Improving a Minibinder Against a Ricin-Type Domain, One Change at a Time

The surface this binder covers is a mix of flat and polar. Tryptophans and a leucine form a greasy patch, an arginine sits at its edge, and a loop rich in glycine and proline runs alongside. It belongs to a RICIN domain-containing protein from Streptosporangium; domains of this family are best known for binding sugars. The binder is a 76-residue minibinder that meets the surface with two strands and a helix.

All structures here are computed models, and whether a change helps or hurts is likewise a computed prediction that no experiment has checked.

Target sequence: MLGKIIRTALAGLIMATTLSAITTTPAQATAAYRHFKSTWANRCLSVQGGSTSNGAFVVEWGCNTTPEQKWYWSGQNIVNAKSGKCLTSDSLSRAVIWDCHDWEAPEQDWWLSSRGPQGSGEWAVVNYKTGRLLGVSLSGPTRVALYKTEVDPEGSLTTWDIYAVA
Starting binder sequence: MSDKGDKDVTITKIATVKDKDGNEGEVAITFHYRQSAKTGKLYPGDFTIKAVDPKKPLTFAQNKDAYRIAIEMLLN

This is the structural model for those sequences.
């Protein structure tokens, strides 16, 4: 199974970037840490209790500067800065952290679907294995849920403001 | 989702990718946007990743790095 993105291109504006040693400095090549802030709850994606253990629940929590609320992209993986573990949909479609696999593991692969125009910063975060969307759990104040699209058709619970942090 | 009169717009950017051994490759990342006929604003859609040199296909690790770079470009 290929993990490549299957998409079609049409003619349009082309922006060519000339690559040089200056444009490839380590600082520009480093993945930025980001908050994922729920637009509904106005709280940040975090890990329950700051845990670094496999199976720890991913939760929403008041946005702060702690490393368990910082995430970075590694390929299609979303990695927790504190634990180095991957955002994962478990077998019950619960959002957890788990050791990042060095093989193709679609339960740990995510893509972004736009919730607004370029520059809005607002996205849906979609699990590759299930097609479910990361969202706010209405049944528990600290947990994040994975929704089928038809459960949240207007995206009110499944929209995230994703922005860079230190 | 799309209104009548909206159009597809593409933007291609070139980037350098690496595997875990530091082997470099060049990729063309083509971003697709839907441009609103009403507002002119661009709404991101899918993107595609292709090696610039077809004789040097990307390794698995280089493809993963290309995806990370594409995501970072969308998020910046």

In the starting model, the binder's strand 3 runs beside the target's loop. Binder Leu42 pairs backbone to backbone with target Gln118, the backbone of binder Pro44 hydrogen-bonds to target Ser114, and binder Lys41 and Tyr43 lie against target Pro117. From strand 2, binder Tyr33 rests on target Gln118. The helix covers the rest. Binder Ile71 and Leu75 cover the greasy patch around target Trp73 and Leu112, and Leu75 also reaches target Trp123 and Ile162. Binder Glu72 forms a salt bridge with target Arg34, which binder Asn76 also hydrogen-bonds. Binder Lys64 and Tyr67 sit over target Gly75, and the side chain of binder Arg68 hydrogen-bonds to the backbone of target Ala29.

Each round below makes a change to the template, the best design so far. Try to guess each result before reading on.

Round 1. The change is Phe47→Trp, on the binder's strand 3. Phe47 has no steady contact with the target. Swapped into the template, the larger aromatic is predicted to impair binding, so Phe47 stays. Trp47 makes only a glancing contact with target Leu112, and the modelled pose shifts. One possible reason is that the extra bulk disturbs the fit without earning a real contact in return.

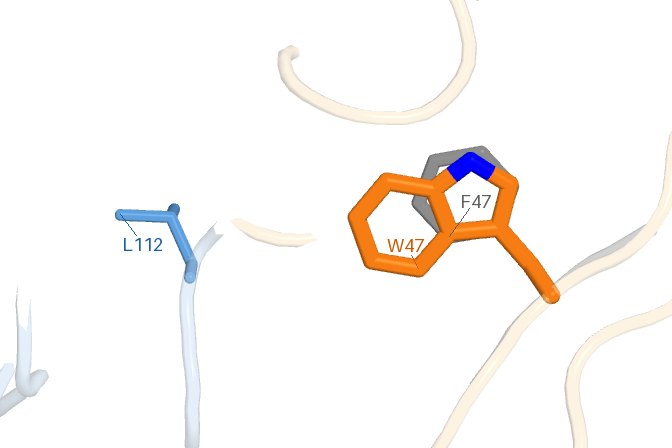
Close-up of Phe47→Trp, with the old side chain in gray, the new one in orange and the target's Leu112 in blue. The close-ups each come from a single predicted structure, whose polar contacts are dashed; the text counts only contacts that most of the models share.

Round 2. The change is Tyr43→Phe, also on strand 3. Tyr43 lies against the target's Gly116 and Pro117. Binding is evaluated computationally for this loss of a hydroxyl, which neither helps nor hurts; the template keeps Tyr43. Phe43 covers the same two target residues. The ring probably does most of the work here, and the hydroxyl little.

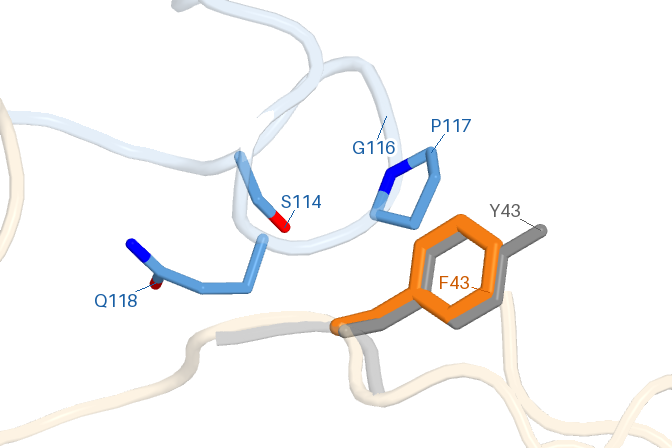
Close-up of Tyr43→Phe beside the target's Ser114, Gly116, Pro117 and Gln118.

Round 3. The change is Asp8→Lys, on strand 1, which swaps a negative charge for a positive one. Asp8 does no more than graze the target's Leu10. According to the prediction, Asp8→Lys makes the binder better at holding the target, and Lys8 joins the template. The new side chain has no steady contact with the target at all, so the contacts do not explain the gain.

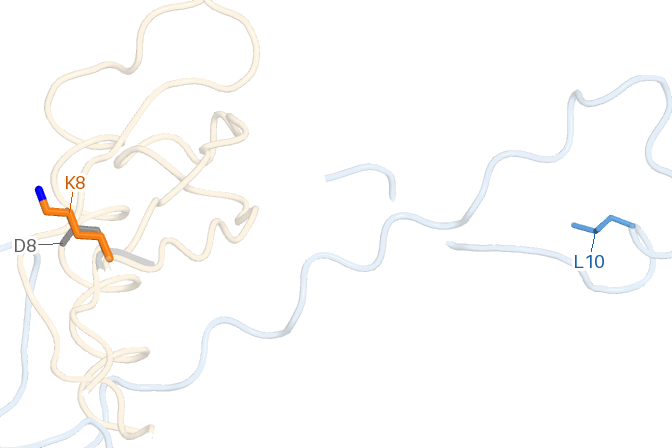
Close-up of Asp8→Lys near the target's Leu10.

Round 4. The change is Tyr43→Arg. In the template, Tyr43 still covers the target's Gly116 and Pro117. With Arg43 assessed in its place, the binder is predicted to underperform the template, which stays as it was. Arg43 hydrogen-bonds to target Ser114, including its backbone, and still touches Gly116. However, it gives up Pro117, and binder Tyr33 loses its packing on target Gln118. The new polar bonds apparently do not repay the lost packing.

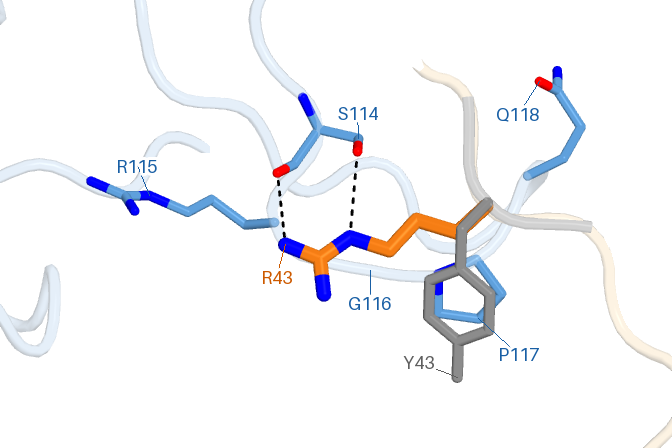
Close-up of Tyr43→Arg with the target's Ser114, Arg115, Gly116, Pro117 and Gln118.

Round 5. Two helix changes come together: Tyr67→Trp + Glu72→Asp. Tyr67 packs on the target's Gly75 and Gln76, while Glu72 holds target Arg34 in a salt bridge. As far as binding the target goes, the pair is predicted to be detrimental, and neither change is kept. Trp67 still covers Gly75 and Gln76, and Asp72 still pairs with Arg34. The contacts therefore do not show what went wrong, and this round cannot say which change is responsible.

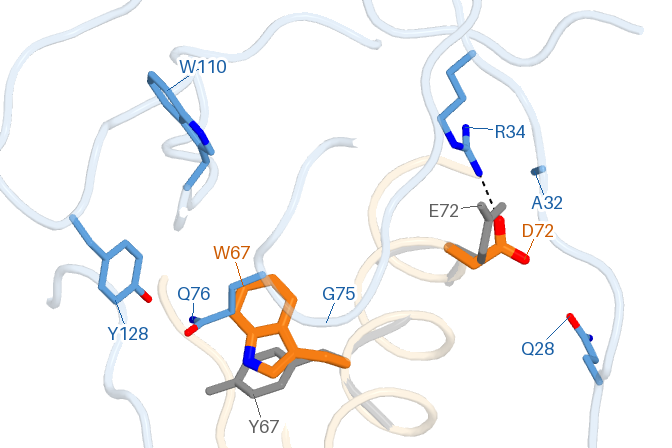
Close-up of Tyr67→Trp + Glu72→Asp, with the target's Gln28, Ala32, Arg34, Gly75, Gln76, Trp110 and Tyr128.

Round 6. The change is Leu74→Thr, near the end of the helix. Leu74 packs on the target's Trp123, and its backbone hydrogen-bonds to target Gln118. Swapped into the template, Thr74 is not predicted to alter binding, and Leu74 stays. Thr74 keeps the Trp123 contact but loses the backbone bond. Elsewhere, binder Ile71 lets go of target Leu112, while binder Lys64 gains packing on target Ser74 and a hydrogen bond to Asn77. These gains may offset the losses.

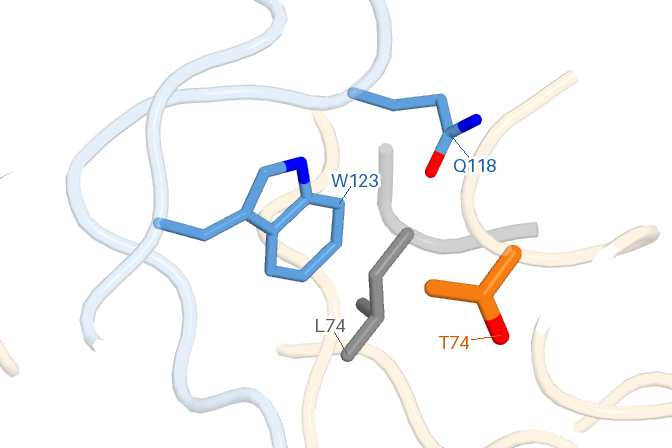
Close-up of Leu74→Thr with the target's Gln118 and Trp123.

Round 7. The change is Leu75→Phe. Leu75 is the helix's most connected residue, touching the target's Arg34, Trp73, Leu112, Trp123 and Ile162. Binding is evaluated by the same kind of prediction for Phe75, which hurts it badly; Leu75 remains. Phe75 touches all five of the same target residues, but the pose shifts. A likely reason is size: the bulkier ring may not fit a spot that leucine already fills.

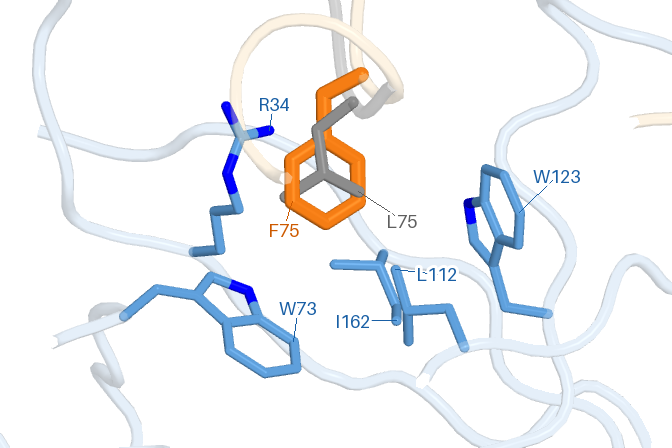
Close-up of Leu75→Phe among the target's Arg34, Trp73, Leu112, Trp123 and Ile162.

Round 8. The change is Lys41→Asn, on strand 3. Lys41 packs on the target's Pro117. According to the prediction, Lys41→Asn makes the binder no better or worse at holding the target, so the template is unchanged. The shorter, uncharged Asn41 still rests on Pro117. Neither the length nor the charge of the lysine seems to matter much here.

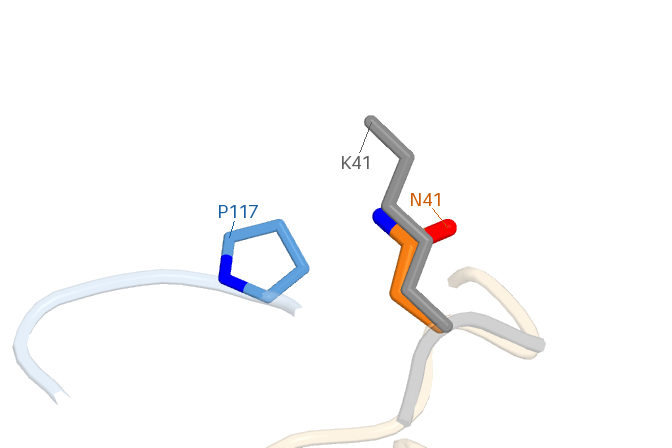
Close-up of Lys41→Asn at the target's Pro117.

Round 9. The change is Leu74→Asn, at the position tested as threonine in round 6. Leu74 packs on the target's Trp123 and bonds through its backbone to target Gln118. With Asn74 assessed in its place, the binder is predicted to fall far behind the template, and Leu74 stays. The model does not settle on a reliable placement, so no new contacts can be read. Threonine keeps a methyl group to set against Trp123, whereas asparagine offers a more polar amide, which may suit that ring poorly.

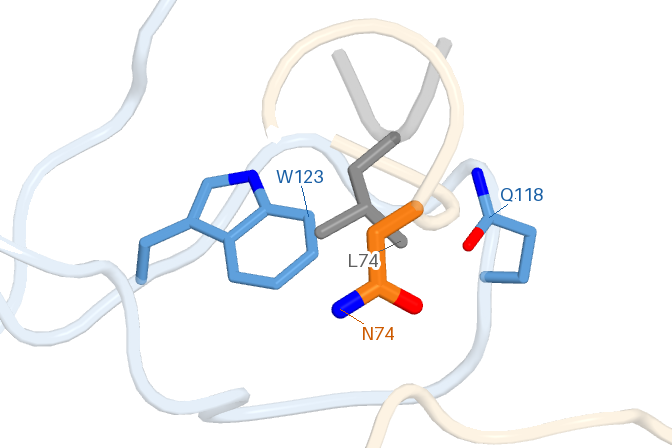
Close-up of Leu74→Asn with the target's Gln118 and Trp123.

Round 10. The change is Asp65→Ser, on the helix, which removes a negative charge. Asp65 has no steady contact with the target. As far as binding the target goes, Asp65→Ser is predicted to be strongly detrimental, and Asp65 stays. Ser65 makes no steady contact either, though the pose shifts. The contacts give no reason for so large a loss.

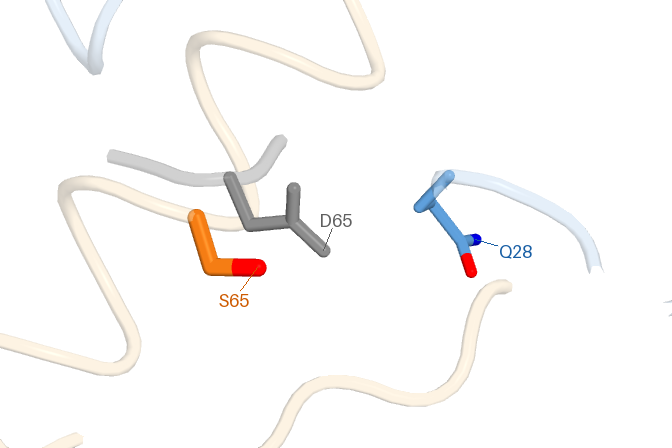
Close-up of Asp65→Ser near the target's Gln28.

Round 11. The change is Lys64→Leu, at the start of the helix. Lys64 packs on the target's Gly75. Swapped into the template, Leu64 is predicted to impair binding severely, and the lysine is retained. No trustworthy pose emerges, so the new contacts are unknown. The loss may reflect the swap of a charged, flexible chain for a greasy one beside a polar stretch of the target.

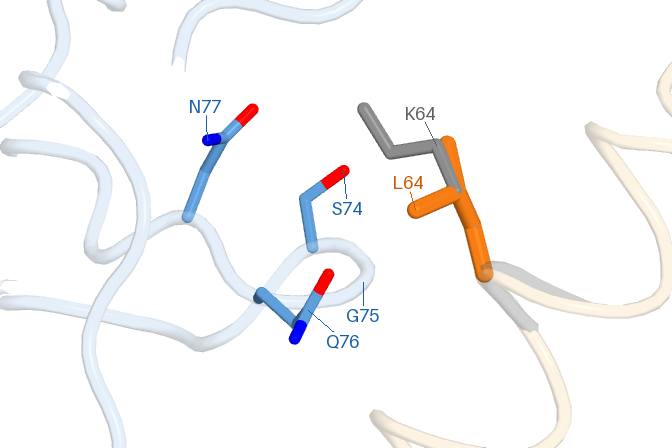
Close-up of Lys64→Leu with the target's Ser74, Gly75, Gln76 and Asn77.

Round 12. Two changes come together: Lys64→Ile + Asn76→Asp. Lys64 packs on the target's Gly75, and Asn76, at the binder's end, hydrogen-bonds to target Arg34. Binding is evaluated in the model for the pair, which hurts it greatly; neither is carried forward. Again the model gives no dependable pose. The result agrees with round 11, where another greasy residue at 64 also failed in the prediction, but the part played by Asp76 cannot be separated out.

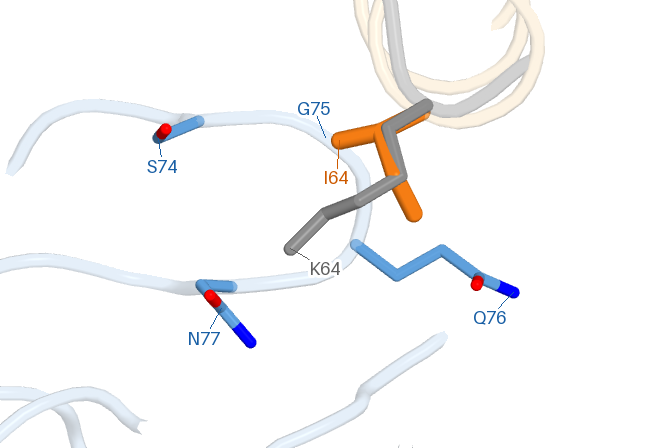
Close-up of Lys64→Ile, from the paired change with Asn76→Asp, by the target's Ser74, Gly75, Gln76 and Asn77.

Round 13. The change is Glu72→Asp, now on its own. Glu72 forms the salt bridge with the target's Arg34. According to the prediction, Glu72→Asp makes the binder worse at holding the target, so Glu72 stays. Asp72 keeps the salt bridge, and binder Tyr67 gains a hydrogen bond to the backbone of target Trp110, but binder Leu75 loses its packing on target Trp73. The shorter acid may need a shifted pose to reach Arg34. This change alone could account for the loss in round 5, leaving the effect of Trp67 there unclear.

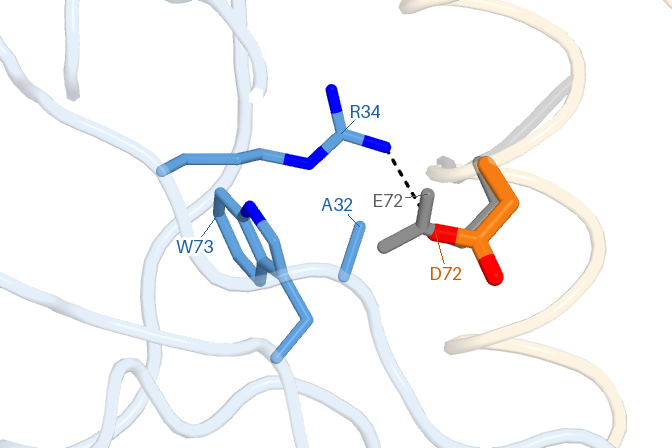
Close-up of Glu72→Asp with the target's Ala32, Arg34 and Trp73.

Round 14. The change is Tyr43→Asp. Tyr43 covers the target's Gly116 and Pro117. With Asp43 assessed in its place, the binder is predicted to trail the template by a wide margin, and Tyr43 remains. Asp43 only grazes Gly116, Pro117 and Gln118. A small, charged side chain probably cannot replace the broad cover of a ring.

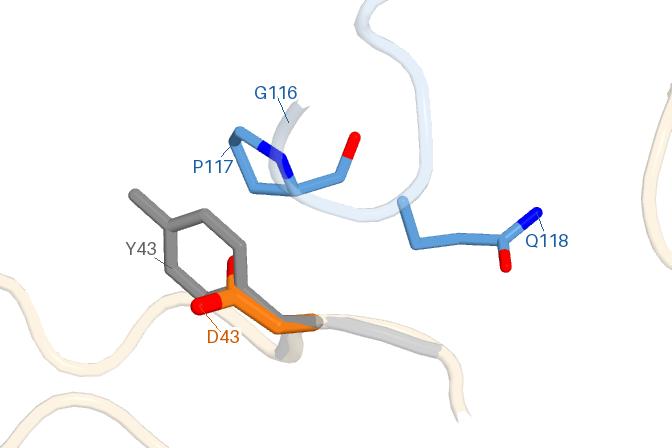
Close-up of Tyr43→Asp with the target's Gly116, Pro117 and Gln118.

Round 15. The change is Tyr43→Met, which replaces the ring with a flexible, greasy chain. Tyr43 packs on the target's Gly116 and Pro117. As far as binding the target goes, Tyr43→Met is predicted to be neutral, and the template keeps its tyrosine. Met43 covers the same pair, and binder Tyr33 gains a hydrogen bond to target Gln118. Greasy bulk seems able to stand in for the ring here.

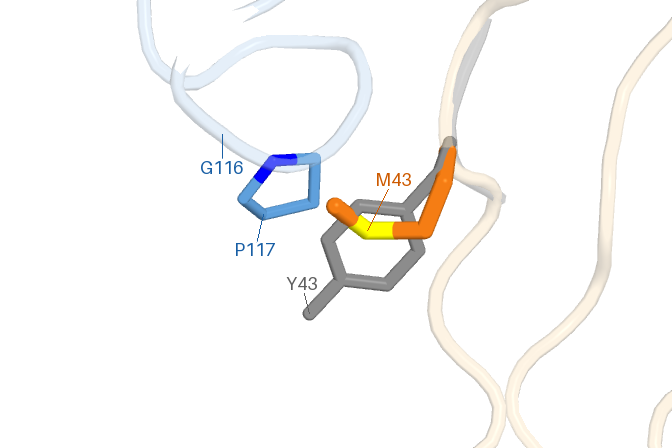
Close-up of Tyr43→Met with the target's Gly116 and Pro117.

Round 16. The change is Tyr43→Trp, which puts the largest aromatic side chain where Tyr43 covers the target's Gly116 and Pro117. Swapped into the template, Trp43 is predicted to boost binding, and it is carried forward alongside Lys8. It keeps both contacts and adds packing on target Arg115. The wider ring system likely covers more of the loop.

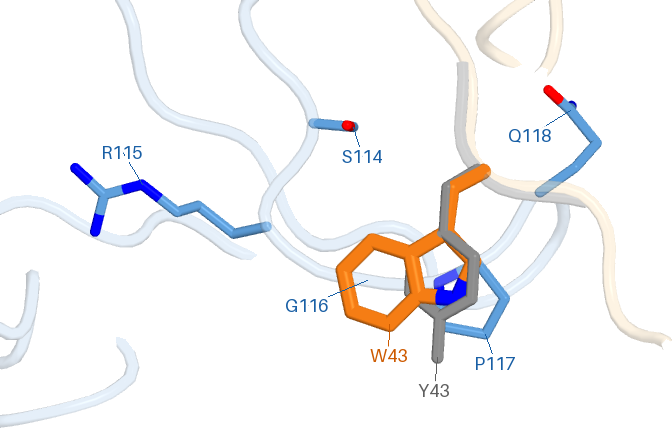
Close-up of Tyr43→Trp with the target's Ser114, Arg115, Gly116, Pro117 and Gln118.

Round 17. Two changes come together: Ile11→Phe + Tyr67→Lys. Ile11, on strand 1, has no steady contact with the target; Tyr67, on the helix, packs on target Gly75 and Gln76. Binding is evaluated by prediction for the pair, which helps it, and both join the template. Phe11 still has no steady contact, and Lys67 covers the same two target residues. Binder Tyr33 gains a hydrogen bond to target Gln118, Lys64 gains packing on Ser74, and Ile71 trades Leu112 for Gln76. The gain cannot be assigned to either change alone.

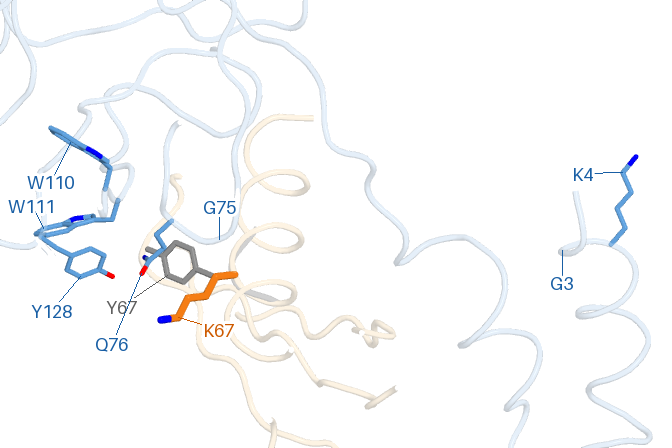
Close-up of Tyr67→Lys, from the paired change with Ile11→Phe, by the target's Gly3, Lys4, Gly75, Gln76, Trp110, Trp111 and Tyr128.

Round 18. The change is Ile71→Thr, on the helix. Ile71 packs on the target's Trp73 and Gln76. According to the prediction, Ile71→Thr makes the binder worse at holding the target, and Ile71 stays. Thr71 still touches Trp73 but loses Gln76. The smaller, more polar side chain probably offers less greasy surface to this patch.

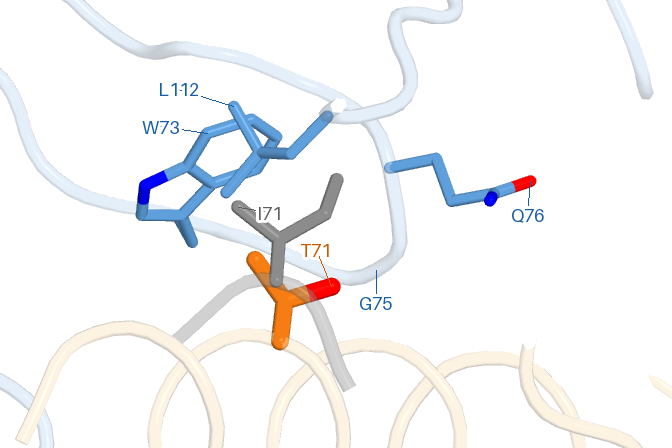
Close-up of Ile71→Thr with the target's Trp73, Gly75, Gln76 and Leu112.

The best design overall is therefore the template from round 17, which carries Asp8→Lys, Ile11→Phe, Tyr43→Trp and Tyr67→Lys. It is predicted to bind far better than the starting design, and its modelled interface is a confident one.

Best binder sequence: MSDKGDKKVTFTKIATVKDKDGNEGEVAITFHYRQSAKTGKLWPGDFTIKAVDPKKPLTFAQNKDAKRIAIEMLLN

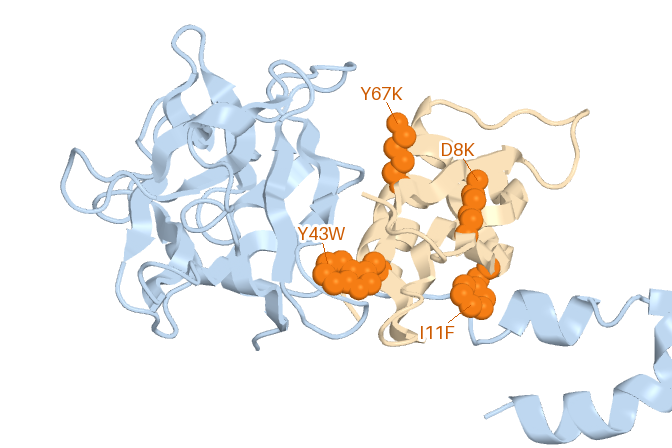
The whole complex, with the target in pale blue, the binder in pale orange and the side chains that differ from the start as orange spheres.

What does this target want from a binder? Along its glycine- and proline-rich loop, the predictions favor a broad, greasy side chain at binder position 43. Tryptophan does best, tyrosine, phenylalanine and methionine are about equal, arginine is worse and aspartate far worse. Position 41 tolerates either lysine or asparagine against target Pro117. Against the greasy patch, the predictions favor leucine over phenylalanine at 75 and isoleucine over threonine at 71. At 74, leucine or threonine is acceptable beside target Trp123, but asparagine is not.

Around the patch, charge and length matter. Glutamate is favored over the shorter aspartate at 72, facing target Arg34. Lysine is favored at 64: leucine alone fails in the prediction, as does isoleucine when paired with a second change. Lysine at 67 arrived with Phe11, so its own worth is unproven. The backbone bonds from 42 and 44, and the side chains of Arg68 and Asn76, belong to the modelled interface, but no round tests any of them alone.

Finally, a residue that does not touch the target can still matter. Lys8 is predicted to help, while Trp47 and especially Ser65 are predicted to hurt, for reasons the contacts do not show. The predictions favor keeping Phe47 and Asp65, and avoiding small or charged residues at 43, extra bulk at 75 and greasy replacements at 64.